# Side-chain swaps in a nanobody against a phage head closure protein

The target is a phage head closure protein from Sphingomonas, possibly a single domain of it.

Target sequence: MPLRPGDLRQRVTIQEVSETLNAGGGKTKAWNDVATVWAQVTPSSGGEAFAQGVARNTQFYKVLIRYRAGVTPRNRMVWNGQPLNIRTCSDPDGTREALQMMAESGSPEPA

Starting nanobody, numbered sequentially along the chain: EVQLVESGGGLVQAGGSLRLSCAASGRTSDIGIMGWFRQAPGKERTFVARIEWYNGYTYYADSVKGRFTISRDNAKNTVYLQMNSLKPEDTAIYYCAALDFSNFVKIKNYWGQGTQVTVSS

In silico complex, binder last:
């Protein structure tokens, strides 16, 4: 899907997780910045029943960026200071022009 | 279109276990989240558990944490709910649900018809 310059008007920071074992055998998570990129961020409708299982302010967003390898649902984004957890991630037409993501705000980190 | 078919409900004594299954069929390639909800008689439908299809992360309602486990079999497009240490308050119709992300702006919700779980004292 071709992207026009005016389509991407928001800034998002892509993060990756690193996990370190603590002395008790548990894990300490850290989120490290990978890149800050231009994005289109559009609120999605639907999915409200699943919001009951997370914080009250849960919202799904379509996030569109220029294609970038290595982004998976194990990454997250930060937008306006708010974590957006990636639920799916795809190149919509396989042309490596765009990366389209469904993201969820307000959900807790998994344990 | 996606069809969800639940199975595995029934009558069980308190302290017992049941395993529910939900098979998804049809155009399942864009399902990103599946989960279980329940509705007790005279009450609203409430969340039980969900699993994120691609990363495998799970979330549980507080009332079932430590007793229920959601899992998946990607090859069969099937989600399971293992329910252990069942209590009479777990009695409800259990519904499978799925979110389809084929339209990223308008998320489609699919529901099964439900399966009855009855926990007797």
């Amino acid at each position: 899907m071709p992207l026009r310059p005016g389509d991407l008007r928001q800034r998002v920071t892509i993060q990756e997780v690193s996990e370190t074992l603590n002395a008790g055998g548990g894990k300490t998570k850290a989120w490290n910045d990978v890149a800050t990129v231009w994005a289109q961020v559009t609120p999605s409708s639907g999915g409200e029943a699943f919001a009951q299982g997370v914080a009250r302010n849960t919202q799904f967003y379509k996030v569109l960026i220029r294609y970038r390898a290595g982004v998976t649902p194990r990454n997250r984004m930060v937008w306006n200071g708010q974590p957006l957890n990636i639920r799916t991630c795809s190149d919509p037409d396989g042309t490596r022009e765009a990366l389209q993501m469904m993201a969820e705000s307000g959900s807790p980190e998994p344990a | 279109e996606v069809q969800l078919v639940e199975s595995g409900g029934g009558l069980v004594q308190a302290g017992g276990s049941l395993r529910l299954s939900c098979a998804a069929s049809g155009r399942t390639s864009d399902i990103g989240i599946m989960g279980w909800f329940r509705q007790a008689p005279g009450k609203e439908r409430t969340f039980v558990a969900r699993i994120e299809w691609y990363n495998g992360y799970t979330y549980y309602a507080d009332s079932v944490k430590g007793r229920f486990t959601i899992s998946r079999d990607n090859a069969k497009n099937t989600v399971y709910l293992q329910m252990n240490s069942l209590k009479p308050e777990d009695t409800a119709i259990y519904y499978c649900a799925a979110l389809d992300f084929s339209n990223f702006v308008k998320i489609k919700n699919y529901w099964g018809q439900g399966t009855q779980v009855t926990v007797s004292s």

The structures and binding effects here are all model predictions, so experiments might show something different.

## G35R and F104M

Binder G35, in CDR1, only grazes target F50. Binder F104, in CDR3, lies against target K62, Q100, M101 and M102, and its backbone hydrogen-bonds to target S44. Given both swaps, the model expects essentially unaltered binding, so the starting sequence remains the working design.

M104 keeps all of those contacts, which suggests that the site does not need a ring. R35 finds no lasting partner, and binder I33 and R50 lose their packing against target F50 at no apparent net cost.

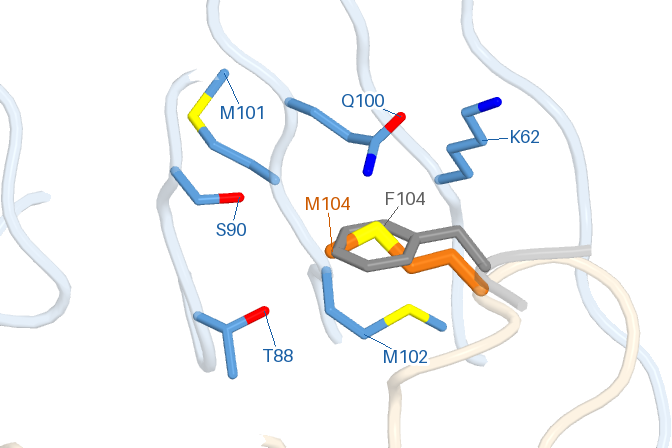
F104M beside target K62, Q100, M101 and M102, with the old side chain in gray, the new one in orange and target residues in blue. These views use one predicted model apiece and draw its polar contacts as dashes; the text counts only contacts that most of the models share.

## R50H and Y57T

In CDR2, binder R50 rests on target F50 and forms a salt bridge with target E104, while binder Y57 leans on target P110. In simulations of the complex, this design is predicted to bind far less favorably than the working design.

The model cannot place it reliably, so there are no new contacts to read. A shorter, mostly neutral histidine would probably give up the salt bridge, but either swap could be responsible.

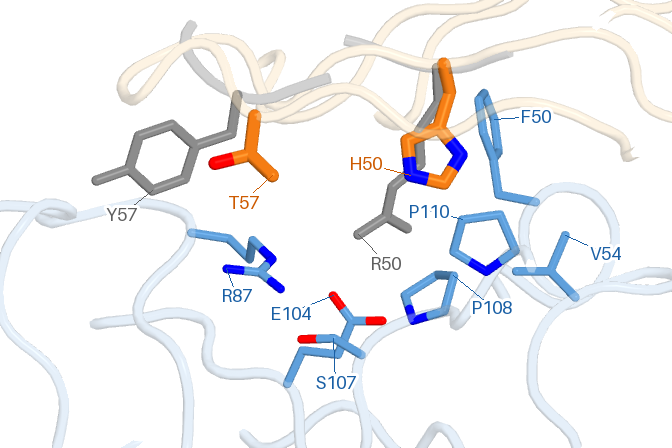
R50H and Y57T, with target F50, R87, E104 and P110.

## R50G and F104L

This design removes the binder side chain that spans target F50 and E104, and puts leucine in place of the ring beside target K62 and M102. The predicted binding call is a loss.

L104 reproduces the phenylalanine's contacts, whereas G50 has no steady hold on the target. That points to the missing arginine as the likelier cause, although the two swaps are not separated.

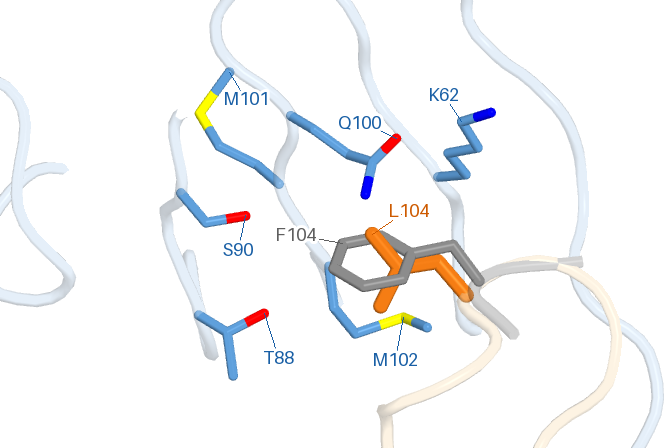
F104L among target K62, Q100, M101 and M102.

## I107P

Binder I107, in CDR3, sits against target S44, G46, F60 and M102 and makes a main-chain hydrogen bond with target S45. Modeling suggests that with proline here the binder loses affinity.

P107 keeps only the contact with target M102. Its bond to S45 goes, as do the backbone bond from binder F104 to target S44 and the main-chain pairing of binder V105 with S45. Proline has no amide hydrogen and restricts the backbone, so it plausibly unzips this stretch of CDR3 from the target loop.

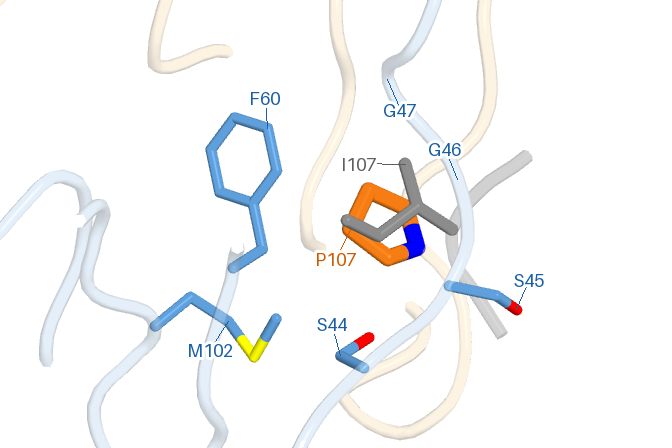
I107P with target S44 through G47, F60 and M102.

## Y54F and V105L

Binder Y54, in CDR2, touches target T88, and binder V105, in CDR3, holds target S45 through backbone hydrogen bonds alone. Given these swaps, the model expects improved binding, and both enter the working design.

L105 keeps those bonds and now reaches target T42 and K62. F54 adds target P73, which binder N55 also engages, and binder F101 picks up target R87. Broader packing by both loops probably explains the gain, though neither swap can take the credit alone.

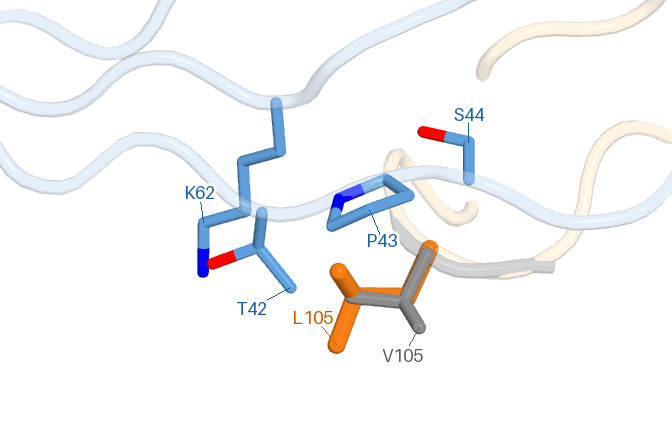
V105L with target T42, P43, S44 and K62.

## G35Q

Binder G35 has no side chain and makes only glancing contact with target F50. In simulations, the glutamine version is predicted to bind less favorably than the working design.

Q35 does reach target F50, but binder I33 loses its own contact with that ring. Crowding is possible, yet the G35R design loses the same contact without a net penalty, so the contacts do not fully explain this result.

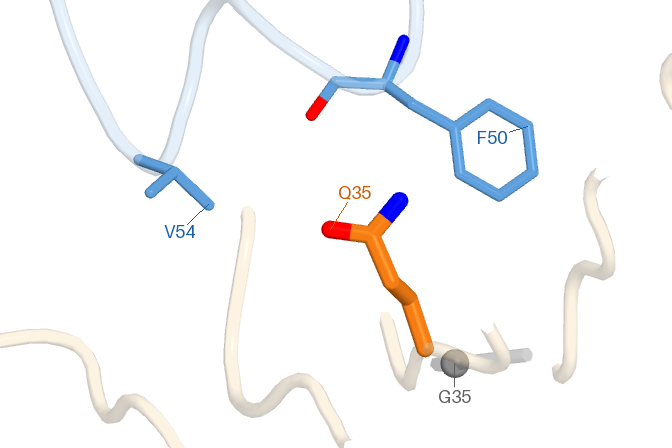
G35Q with target F50 and V54.

## N55D and N109V

Binder N55, in CDR2, lies against target P73 and hydrogen-bonds with P73 and R74. Binder N109, in CDR3, skims target G47, E48 and A49. The computed call is no real change, and neither swap is kept.

D55 still touches target P73 but lacks the hydrogen bonds, V109 stays marginal, and binder Y59 gains a bond to target R87. The asparagine's bonds seem either dispensable or easily offset.

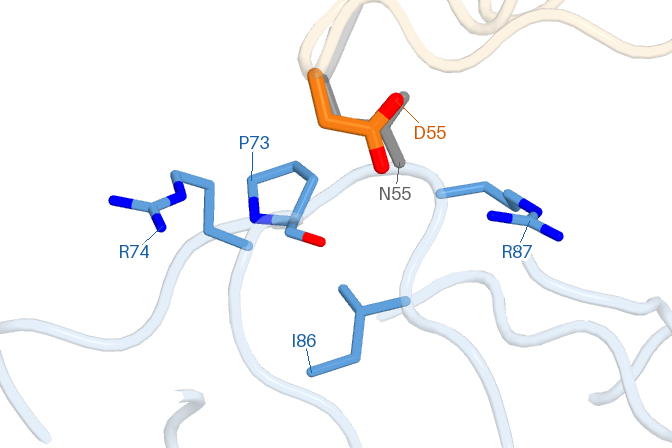
N55D with target P73, R74, I86 and R87.

## N55W and I107Y

Large aromatics replace binder N55, beside target P73 and R74, and binder I107, which nestles between the target's S44 to G47 loop, F60 and M102. Modeling suggests that the binder loses a great deal of affinity.

Locally both look comfortable: W55 covers target P73 and R74, and Y107 adds a hydrogen bond to target S44. However, binder F101 comes away from target F60 and R87, and binder F54 from target P73. The added bulk may disturb neighboring packing that is worth more than the new bonds.

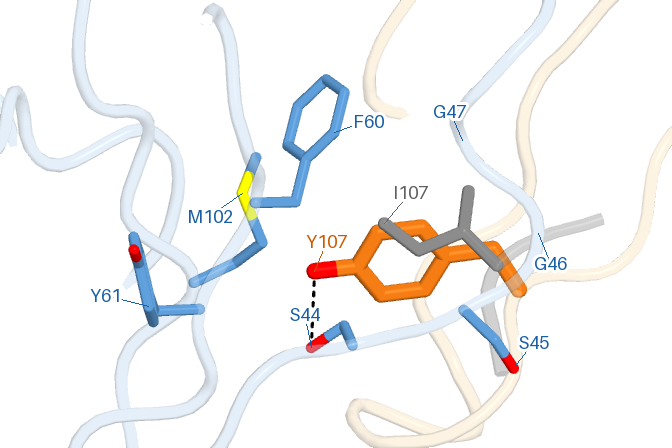
I107Y with target S44 through G47, F60 and M102.

## G35V and R50L

Aliphatic side chains replace binder G35, at the edge of target F50, and binder R50, which now contacts target F50 and V54 as well as pairing with target E104. Given this pair, the model expects greatly diminished binding.

L50 still meets target F50 but cannot form the salt bridge, and V35 makes no stable contact. Binder F54 also leaves target T88. Hydrophobic contact alone seems a poor substitute for the arginine, although the valine may share the blame.

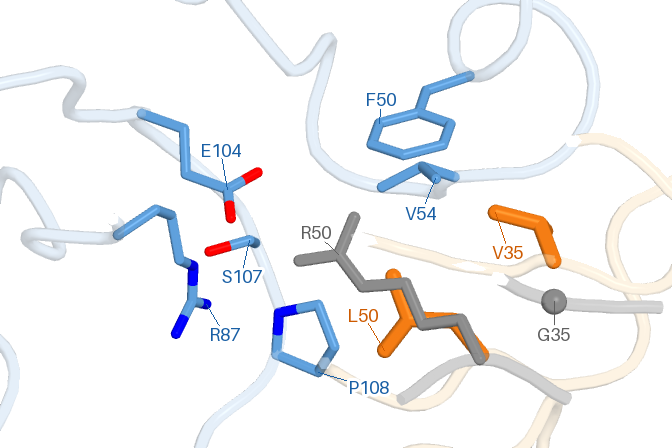
R50L and G35V, with target F50, V54, R87 and E104.

## F54H and F104Y

Binder F54 rests on target P73 and T88, and binder F104 on target K62, T88 and Q100 through M102. In simulations, the design with these more polar rings is expected to bind about as favorably as the working design, which stays as it is.

Both rings keep their partners, and Y104 adds a hydrogen bond to target S90. That bond may do little more than repay the cost of stripping water from the hydroxyl.

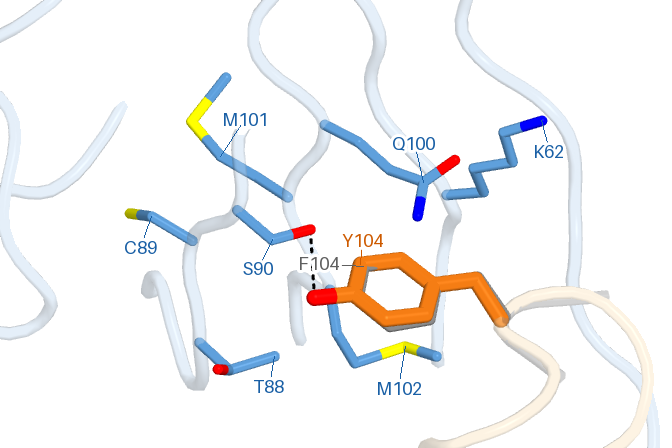
F104Y with target K62, T88, S90 and Q100 through M102.

## Y59W and I107E

Binder Y59, in CDR2, touches target V54 and P108, while binder I107 occupies the space by target F60, M102 and the S44 loop. The predicted call is a large loss.

No dependable arrangement of the complex emerges. Burying a carboxylate against phenylalanine and methionine should be expensive, which makes E107 the natural suspect, but the larger W59 cannot be cleared.

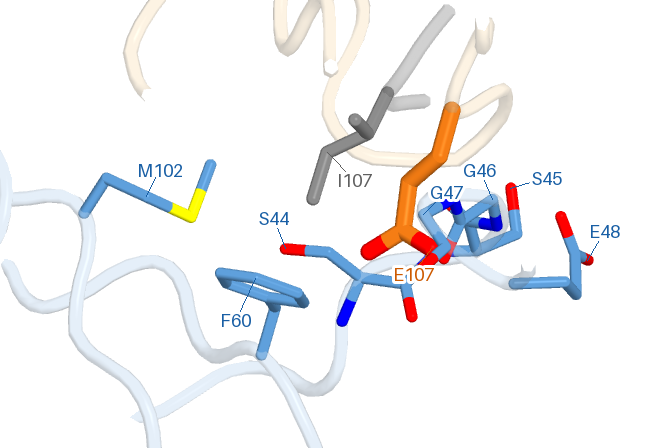
I107E laid onto the earlier design's pose, with target S44 through E48, F60 and M102.

## F104M and I107L

Binder F104 and I107 both touch target M102, the first from the K62 side and the second from the F60 side. Modeling suggests that with these swaps the binder gains affinity, and both are carried forward.

The direct contacts hardly change: M104 drops target T88 and L107 drops target G47. Elsewhere, binder R50 and N109 gain hydrogen bonds to the backbone of target F50 and G46, respectively, while binder N55 loses its bond to target P73. The binder may simply seat better. F104M brings no net gain alongside G35R, which hints at a role for the leucine without isolating it.

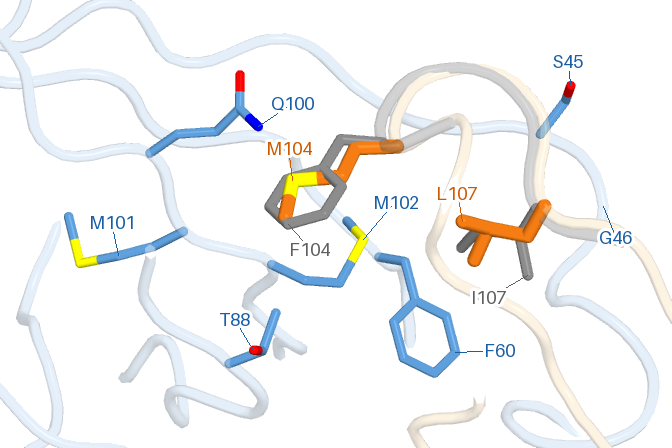
F104M and I107L, with target S45, G46, F60, T88 and M102.

## L99V

Binder L99, in CDR3, bridges target G47, F50 and F60. Given valine here, the model expects diminished binding.

V99 reaches only target F50, and the newly acquired hydrogen bonds from binder R50 and N109 disappear. Leucine's extra length appears necessary to touch both target rings at once.

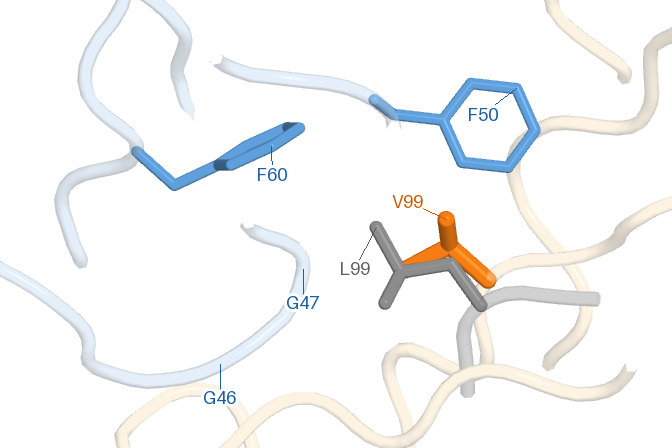
L99V with target G46, G47, F50 and F60.

## F54Y and L107P

Binder F54, currently touching target T88, reverts to tyrosine. Proline replaces binder L107, which contacts target S44, G46, F60 and M102 and pairs with the S45 backbone. In the simulated complex, this design's predicted binding is less favorable than the working design's.

Y54 touches target P73 and T88, but P107 retains only target S44, and binder L105 loses a bond to target S45. The resemblance to I107P suggests that proline again disrupts the backbone pairing.

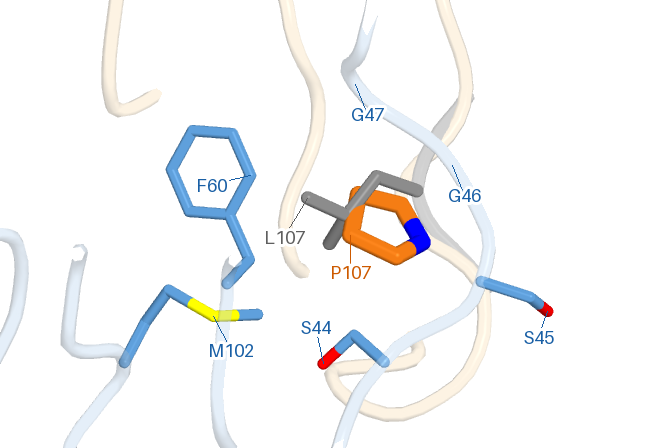
L107P with target S44 through G47, F60 and M102.

## E52P

Binder E52, in CDR2, forms a salt bridge with target R87 but also sits close to the negative charge of target E104. The computed call for proline is a gain, and it joins the working design.

P52 only brushes target R87. Binder Y57 and Y59 now engage target E109, with Y59 letting go of target P108. Relief of the charge repulsion may outweigh the lost salt bridge, and proline may also steady CDR2 in a useful shape.

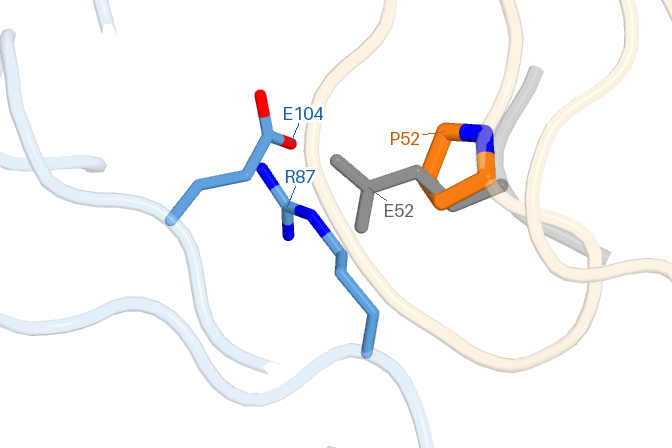
E52P with target R87 and E104.

## I33F and F101I

Binder I33, in CDR1, contacts target F50 and F60, while binder F101, in CDR3, spreads across target F60, R87, T88 and M102. Modeling suggests that exchanging these two side chains costs the binder much of its affinity.

F33 keeps its partners and adds target R87, but I101 scarcely reaches T88 and M102, and several CDR2 contacts fall away. A ring at binder position 33 apparently cannot replace the broad one at 101.

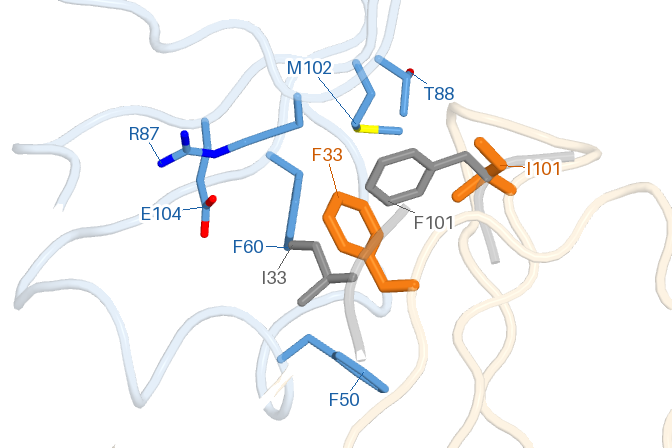
I33F and F101I, with target F50, F60, R87, T88 and M102.

## Y57I

Binder Y57 lies against target E109 and P110. Given isoleucine, the model expects about the same binding, so the tyrosine stays.

I57 keeps both contacts, which suggests that this site needs neither the ring nor its hydroxyl.

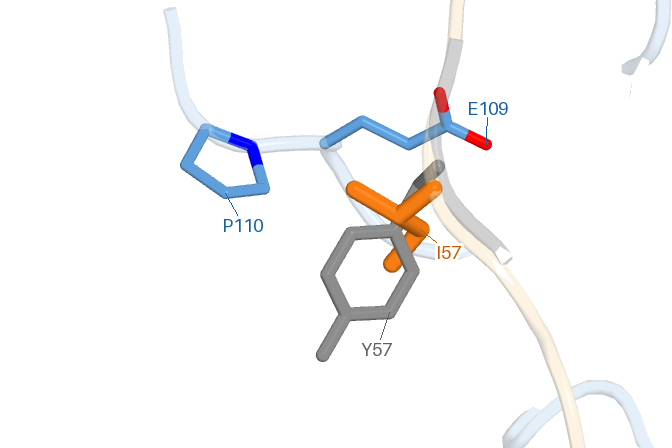
Y57I with target E109 and P110.

## Y54F, V105L, F104M, I107L and E52P together

The best design carries these five swaps. It is predicted to bind far better than the starting nanobody, with a confidently modeled interface.

Final sequence: EVQLVESGGGLVQAGGSLRLSCAASGRTSDIGIMGWFRQAPGKERTFVARIPWFNGYTYYADSVKGRFTISRDNAKNTVYLQMNSLKPEDTAIYYCAALDFSNMLKLKNYWGQGTQVTVSS

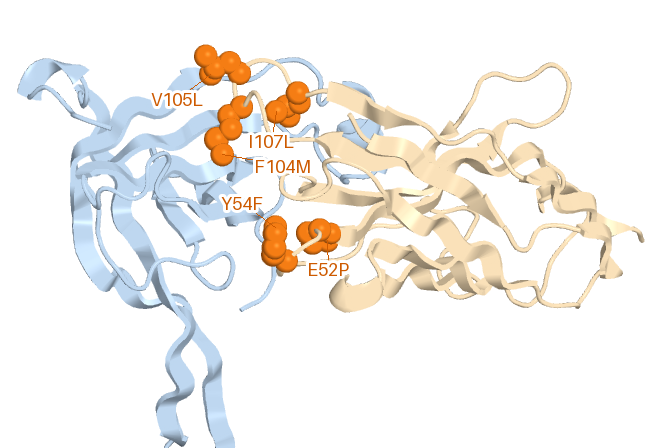
The whole final complex, with the target in pale blue, the binder in pale orange and the side chains that differ from the start as orange spheres.

## What this target wants from a binder

The predictions favor closely fitted hydrophobic side chains over target F50, F60 and M102. On the binder, that means isoleucine at 33, a leucine at 99 long enough to span both rings, phenylalanine at 101 and a medium aliphatic residue at 107. They also favor intact backbone bonds from binder 104, 105 and 107 to target S44 and S45, with leucine at 105 extending the packing to target T42 and K62.

In CDR2, the model prefers arginine at binder 50 to pair with target E104, and proline over glutamate at nearby 52. Binder positions 54, 57 and 104 look more forgiving, accepting several side chains that preserve the packing.

The predictions disfavor proline at binder 107, valine at 99 and glutamine at 35, where nothing tried shows an advantage over glycine. Designs that replace binder R50, shrink F101, or put tyrosine or glutamate at 107 also fare poorly, though those swaps are only seen in pairs.